# Designing a minibinder against an Hsp90 ATPase activator homologue

The surface the binder covers is mostly loops, with some helix, and it mixes aromatic rings and prolines with many acidic side chains. It belongs to the Activator of Hsp90 ATPase homologue 1/2-like C-terminal domain-containing protein from Gammaproteobacteria. All structures here, and all gains, losses and ties in binding, are computed rather than measured.

Target sequence: MNNISHRIGIKADISRVFHALTTNQGLSQWWTRHTIGDASQGSILTFNFPDHGPSFKVVELIANKRVHWQHHGDMPEQWQGTSVIFELTQDEQQTWLHFYHKNWQQRCSFMSHCSMKWAIFMLSLKQFIETGCGRPFPDDIQIDHND

Starting binder: STPAQRRARELARAYLAEMRAEGITARKPIREARRVVDAVEAGTLTERDAKRVRDAVFIFGYANSHQMSERLGEISRELFDTAVRVIREFEARR

Structure prediction before any mutation:
């Protein structure tokens, strides 16, 4: 199985984390300012950078537990058939976020690129929730994948 | 060649010229834009050529937004859109 996975701790209540993942306003604060569409189950979200970008169908939302997006459309080709999954748990000290981008057809340099960018955007999410100020596109950390 | 294919060649040439003017040497978007120019001129452009340049332009812009000028951004947007039109033309012929 070719999957990207990350685990991060966020010092906030689990409902604050879930809200940031499941509202257009929240998504625009940590991933891209150009977030289009409704984040409710069954809807299509589009994330532009800044004029074009991937779309996802919101397949499953389980309150304070799980967010599942299925890649929608044919761009970029490497994302076809993949899913993005956020799983949340909470202990006495913090919310744990387990992030997955699952079912890549093969390992490739673009997958390595996406692994780094997902980690950067998970840090953006953490910063947004903990301080009120994320680093969504176009203010995200650049990794200079110029190839 | 179709009007969309000829427009894609024009935009790929402009993309290559602007990348060069800005000192940008990224191999993948340059290779795919050059492939589009050559393939349109030879009358051999494929649906796959259009998909490759569409994705390469998008990925480069996503990864390097802080380094791109407004002009390169405009050319990139138009090349992406024109590549999509070329893809649709191939799909309609099947």
């Amino acid at each position: 199985m070719n999957n990207i996975s990350h685990r991060i701790g966020i010092k906030a209540d689990i409902s604050r984390v879930f809200h940031a993942l499941t509202t257009n306003q929240g998504l625009s604060q940590w991933w891209t300012r150009h977030t289009i569409g409704d984040a409710s189950q069954g809807s299509i979200l589009t994330f532009n950078f800044p004029d074009h970008g991937p779309s996802f169908k919101v397949v499953e939302l389980i309150a304070n537990k799980r967010v599942h997006w299925q890649h929608h459309g044919d761009m970029p080709e490497q994302w076809q058939g993949t899913s993005v999954i956020f799983e949340l748990t909470q202990d006495e000290q913090q919310t744990w976020l387990h992030f997955y981008h699952k079912n890549w057809q093969q390992r490739c340099s673009f997958m390595s690129h996406c692994s780094m960018k997902w980690a950067i955007f998970m840090l953006s999410l953490k910063q947004f929730i903990e301080t009120g100020c994320g680093r969504p596109f176009p203010d995200d950390i650049q990794i200079d994948h110029n190839d | 060649s179709t009007p969309a294919q000829r427009r894609a060649r024009e935009l790929a040439r402009a993309y290559l010229a602007e990348m060069r003017a800005e000192g940008i040497t990224a191999r993948k978007p340059i290779r795919e834009a050059r492939r589009v120019v050559d393939a349109v001129e030879a009358g051999t452009l494929t649906e796959r050529d259009a998909k490759r340049v569409r994705d390469a332009v998008f990925i480069f812009g996503y990864a390097n937004s802080h380094q791109m000028s407004e002009r390169l951004g405009e050319i990139s947007r138009e090349l992406f859109d024109t590549a999509v039109r070329v893809i649709r033309e191939f799909e309609a012929r099947r």

The 94-residue binder makes most of its contacts through helix 3, with helices 2 and 4 contributing. Each variant is made from, and compared with, the best design so far. Mutations are always in the binder, and target residues are marked as such.

## Tyr62 to Trp and Ser65 to Tyr

This variant is predicted to bind more weakly. On helix 3, Trp62 keeps the target's Phe49 but trades its Lys117 for Phe110. Tyr65 reaches beyond target Phe137 to Pro138 and hydrogen-bonds to Asp140 and Gln142. These gains apparently fail to offset the losses, which include Phe58's contact with target Phe49.

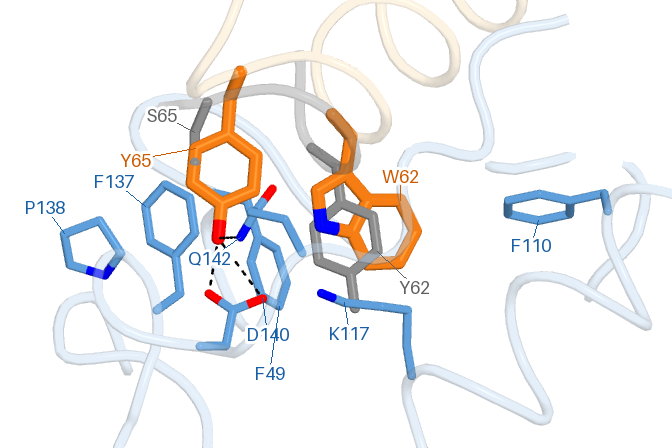
Tyr62 to Trp and Ser65 to Tyr near target Phe49, Lys117 and Phe137, with old side chains gray, new ones orange and target residues blue. Here and below, any dashes link polar atoms that lie close in one sampled model; the text follows the consensus of the predictions, so the two can differ.

## Lys51 to Asp, Asp55 to Ala and Phe80 to Tyr

Predicted binding is greatly reduced, and the binder cannot be placed reliably. Lys51 and Asp55 previously met the target's Glu77, while Phe80 on helix 4 lay against its His52 and Met75. Asp51 could repel that glutamate, and Ala55 cannot keep a side-chain hydrogen bond to its backbone.

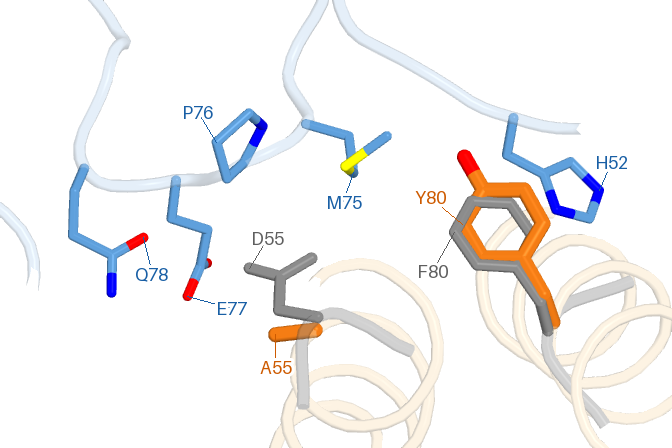
Asp55 to Ala and Phe80 to Tyr, overlaid on the earlier pose, with target His52, Met75 and Glu77.

## Arg27 to Phe, Arg54 to Gln and Ala63 to Asp

The model finds this variant far less likely to bind and leaves its position uncertain. Gln54 cannot form Arg54's salt bridge to target Asp74, and Asp63 may crowd the spot beside target His113 and His145. Arg27 only grazed the target's C-terminal end.

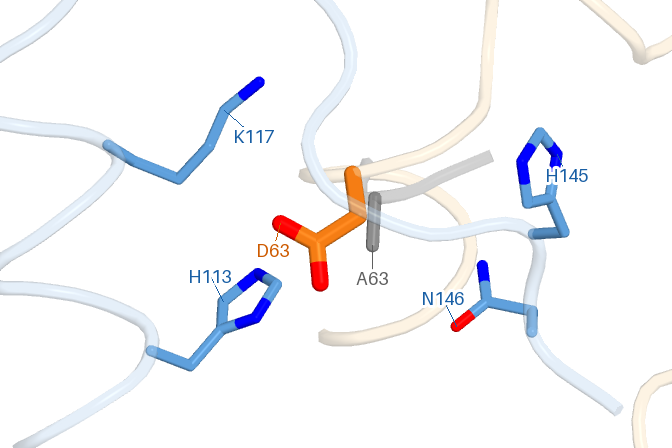
Ala63 to Asp, with target His113, Lys117 and His145.

## Lys28 to Arg and Ala33 to Ser

These helix 2 mutations are predicted to impair binding severely. Lys28 hydrogen-bonded to the target's Ser109 and formed a salt bridge with its Asp147, whereas Arg28, despite the same charge, merely brushes target Gln78. Position 33 makes no lasting contact either way. The contacts may not fully explain so large a drop.

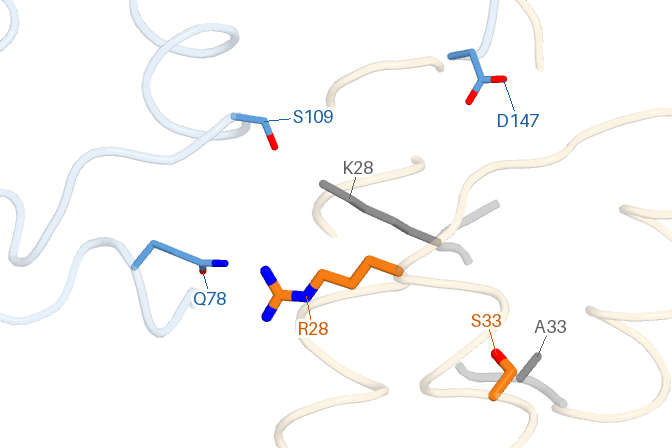
Lys28 to Arg and Ala33 to Ser, with target Gln78, Ser109 and Asp147.

## Tyr62 to Phe, Ala63 to Val and Arg77 to Tyr

Much weaker binding is predicted. Like Trp62, Phe62 leaves target Lys117 for Phe110. Val63 presses against target Phe110, His113 and His145, where alanine made only light contact. On helix 4, Tyr77 loses the salt bridge to target Asp51, and Asp81 loses its hydrogen bond to target His52. Added hydrophobic contact seems a poor substitute for these polar interactions.

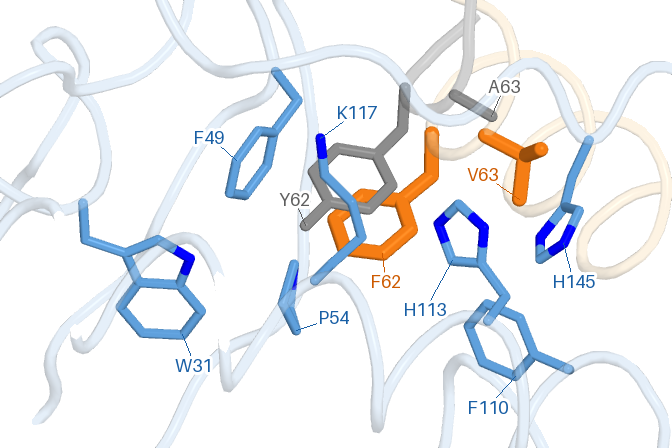
Tyr62 to Phe and Ala63 to Val, with target Phe49, Phe110, His113 and Lys117.

## Phe58 to Leu and Ser65 to Val

Predicted binding falls steeply, and no dependable complex emerges. Phe58 nestled among the target's Phe49, His52, Gly53 and Met75, a patch that leucine may cover less well than a flat ring. Valine, replacing the serine beside target Phe137, is also a mediocre helix former.

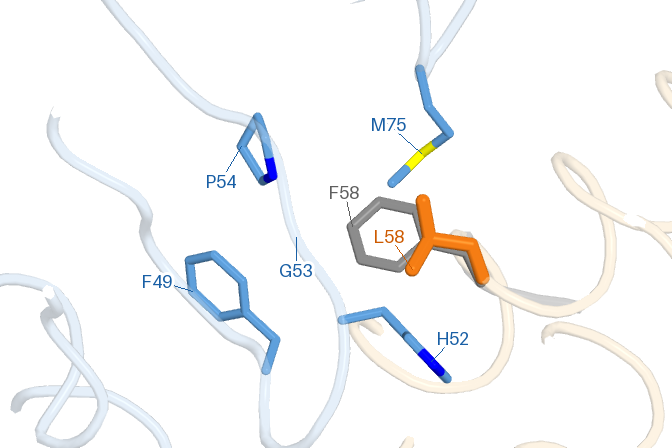
Phe58 to Leu, overlaid on the earlier pose, with target Phe49, His52 and Met75.

## Arg54 to Trp and Phe58 to Met

This pair is predicted to bind far more weakly, with no trustworthy placement. Both original side chains lay against target Met75. Removing the salt bridge to target Asp74 along with the neighbouring ring plausibly undermines this whole patch.

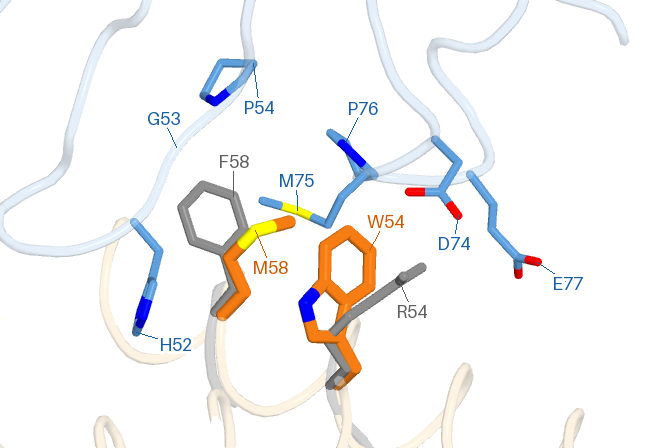
Arg54 to Trp and Phe58 to Met, overlaid on the earlier pose, with target His52, Asp74 and Met75.

## Ala8 to Leu, Ile24 to Ser and Ala63 to Gly

Predicted binding is essentially unchanged, and the mutations are not kept. Position 8, in helix 1, and position 24, in a loop, make no persistent target contact. Gly63 skims target His113 and His145 much as alanine did, suggesting that a small residue suffices here.

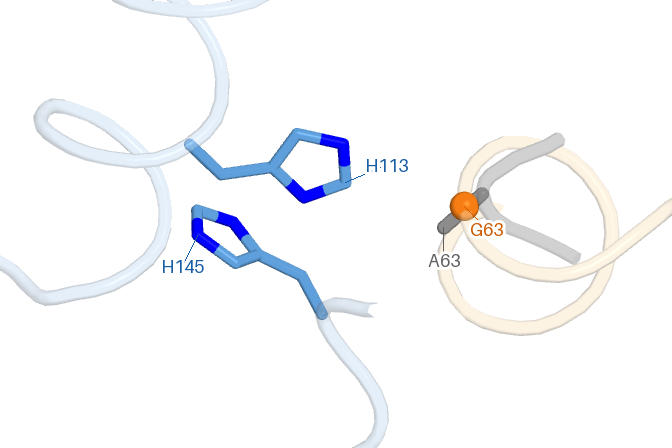
Ala63 to Gly, with target His113 and His145.

## Ser65 to Tyr and His66 to Arg

Together these are predicted to improve binding, and both carry forward in the new best design so far. Tyr65 spreads over target Pro50, Phe137 and Pro138, rings that suit an aromatic partner. Arg66 keeps histidine's hydrogen bond to the target's Pro138 backbone and adds one to its Asp139 backbone. This acidic loop may welcome a positive charge, despite target Arg135 nearby. Tyr65 also appeared in the first variant, so its company evidently matters.

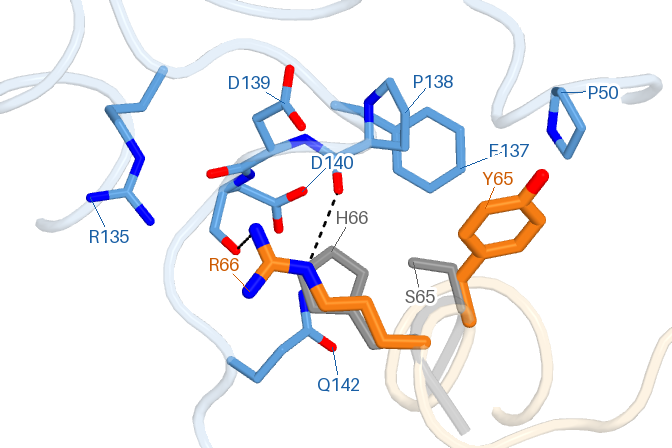
Ser65 to Tyr and His66 to Arg, with target Pro50, Phe137, Pro138 and Asp139.

## Arg48 to Lys and Phe58 to Met

Here predicted binding is reduced. Met58 retains target His52 and Met75 but loses Phe49 and Gly53, while Lys48 gives up only a glancing contact with target Glu77. The missing ring is the likelier cause.

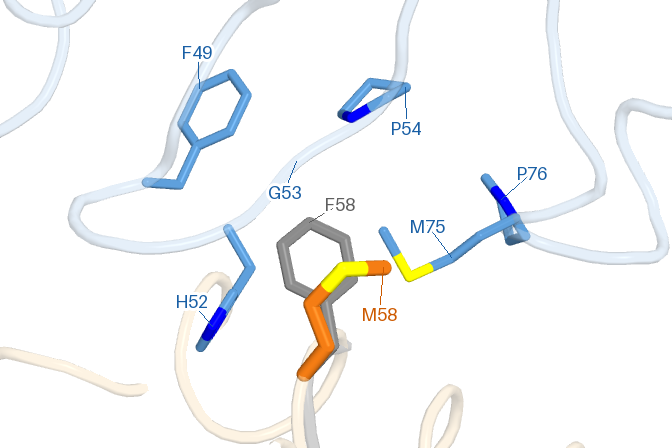
Phe58 to Met, with target Phe49, His52, Gly53 and Met75.

## Asn64 to Thr, Gln67 to Asn and Phe80 to Gln

By the model, binding is much less likely and the arrangement is unresolved. Asn64 rested against target Asn146, and Gln67 lay near target Asp144. Polar Gln80 probably shields target His52 and Met75 less well than phenylalanine, though the effects cannot be separated.

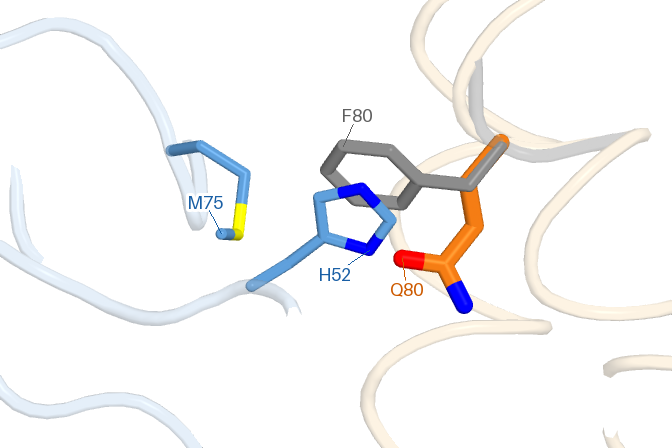
Phe80 to Gln, overlaid on the earlier pose, with target His52 and Met75.

## Ala26 to Val, Asp55 to Glu and Ala63 to Ile

Predicted binding drops sharply, leaving no credible docking. Every side chain grows: in the loop touching target Asp147, beside target Pro76 and Glu77, and next to target His113. Crowding is plausible, particularly as glycine was tolerated at position 63.

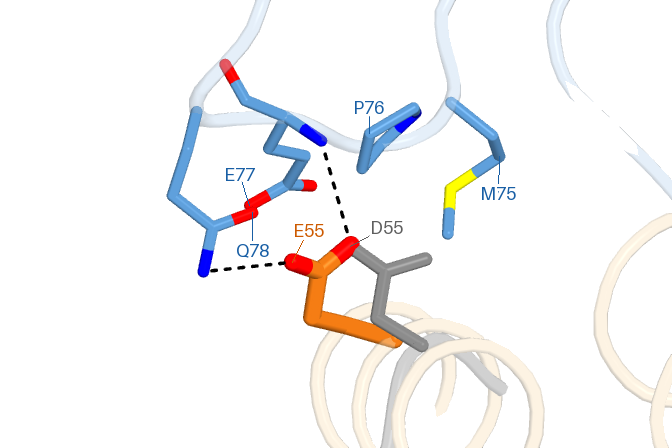
Asp55 to Glu, with target Met75, Pro76 and Glu77.

## Pro29 to Ile, Tyr62 to Trp and Arg66 to Leu

This combination is predicted to impair binding heavily, and its orientation is unclear. Leucine's side chain cannot replace Arg66's hydrogen bonds to the target backbone, and tryptophan earlier lost contact with target Lys117. Pro29 had only a faint contact with target Asp147.

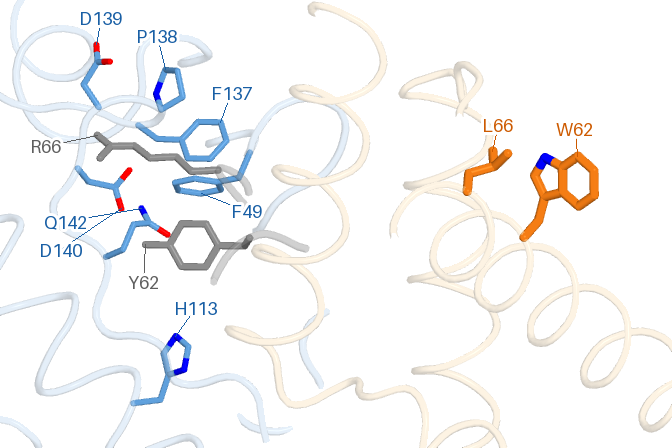
Tyr62 to Trp and Arg66 to Leu, overlaid on the earlier pose, with target Phe49, Pro138 and Asp139.

## Arg27 to Trp and Lys51 to Leu

The variant is predicted to bind much more weakly and finds no convincing position. Both mutations remove positive charge near target acids: Arg27 grazed Asp147, and Lys51 leaned on Glu77. Lost attraction may contribute, but such modest contacts explain little.

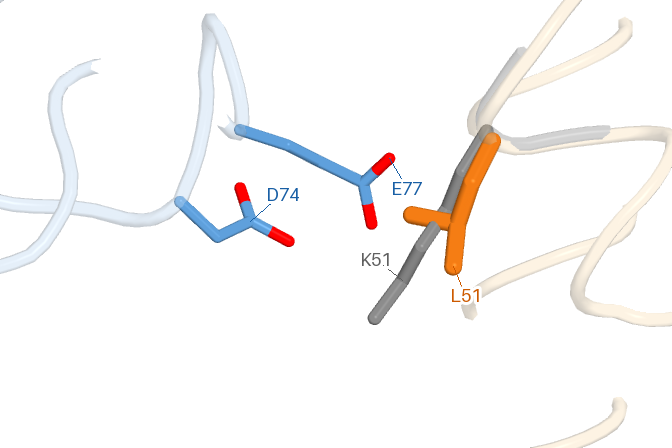
Lys51 to Leu, overlaid on the earlier pose, with target Asp74 and Glu77.

## Pro29 to Asn, Tyr62 to Glu and Gly73 to Arg

Predicted binding is improved, and all three mutations enter the best design so far. Glu62 still lies against target Phe49 and Lys117, but now forms a salt bridge with that lysine and a hydrogen bond to target His113, despite the like charge of nearby target Asp140. Asn29 and Arg73 make no stable contact, so Glu62 is the probable, though unisolated, source. Lys28 loses its hydrogen bond to target Ser109, which therefore seems dispensable.

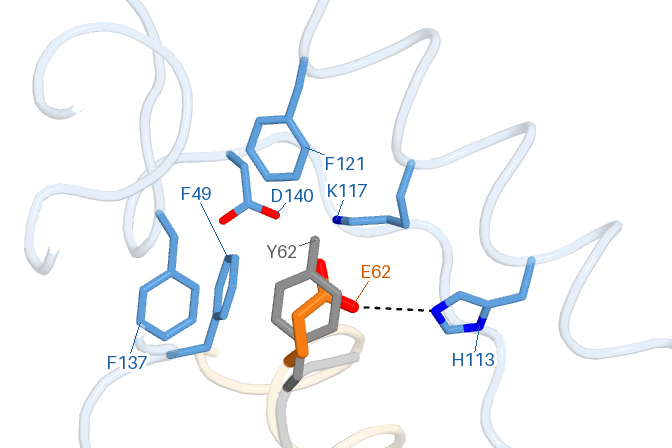
Tyr62 to Glu, with target Phe49, His113, Lys117 and Asp140.

## Lys51 to Asp, Phe58 to Ile and Tyr65 to Ser

A large loss of binding is predicted, with no well-defined complex. The variant removes the rings covering the target's Phe49–Met75 and Pro50–Phe137 patches and puts an acid beside its Glu77. Any of these could be responsible.

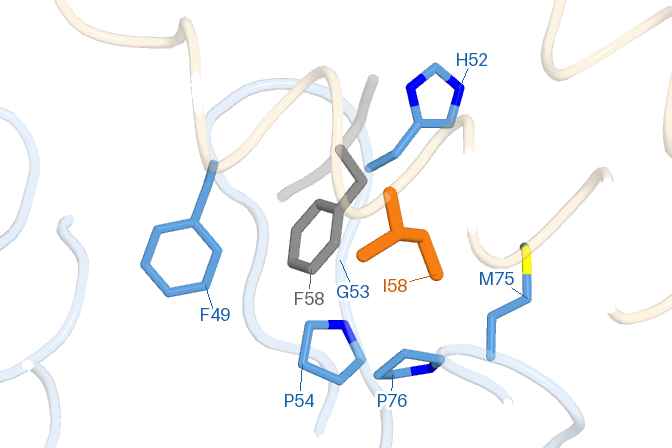
Phe58 to Ile, with target Phe49, His52, Pro54 and Met75.

## Glu62 to Tyr and Gln67 to Leu

The model makes this variant less likely to bind. Tyr62 still touches target Phe49 and Lys117 but loses the salt bridge and the hydrogen bond to target His113. Leu67 gives up the hydrogen bond to target Asp144. This supports a role for Glu62, although Gln67 may share it.

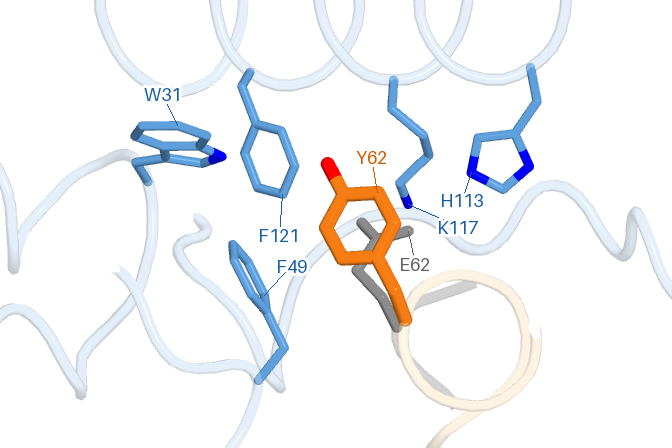
Glu62 to Tyr, with target Phe49, His113 and Lys117.

## What this target wants from a binder

The best design overall carries Pro29 to Asn, Tyr62 to Glu, Ser65 to Tyr, His66 to Arg and Gly73 to Arg. It is predicted to bind much more tightly than the starting binder, through a confidently modelled interface.

Final binder: STPAQRRARELARAYLAEMRAEGITARKNIREARRVVDAVEAGTLTERDAKRVRDAVFIFGEANYRQMSERLREISRELFDTAVRVIREFEARR

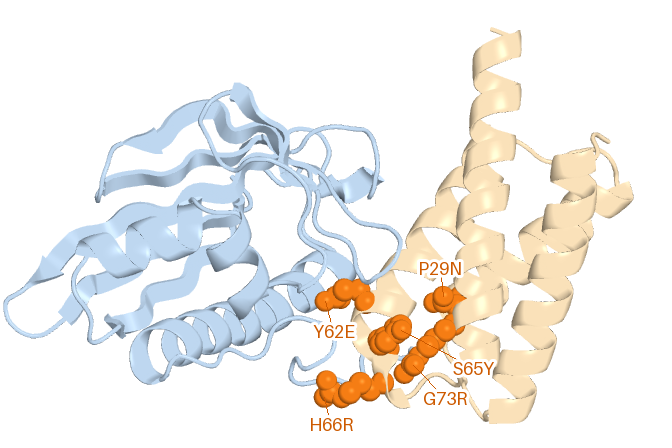
The final complex, with the target pale blue, the binder pale orange and side chains that differ from the start as orange spheres.

The predictions favor a helix 3 that combines rings with well-placed polar groups. Phe58, supported by Phe80 from helix 4, covers the target's His52 and Met75, while Tyr65 covers its Pro50, Phe137 and Pro138. Charges pair Arg54 with target Asp74 and Glu62 with target Lys117. Asp55, Arg66 and Gln67 supply hydrogen bonds to the target's loops, and Lys51 sits beside target Glu77.

The predictions disfavor non-aromatic replacements for Phe58, aromatic residues in place of Glu62, anything larger than alanine at position 63, and removal of positive charge facing the target's acids. Because every variant combines mutations, these preferences remain inferences from recurring patterns.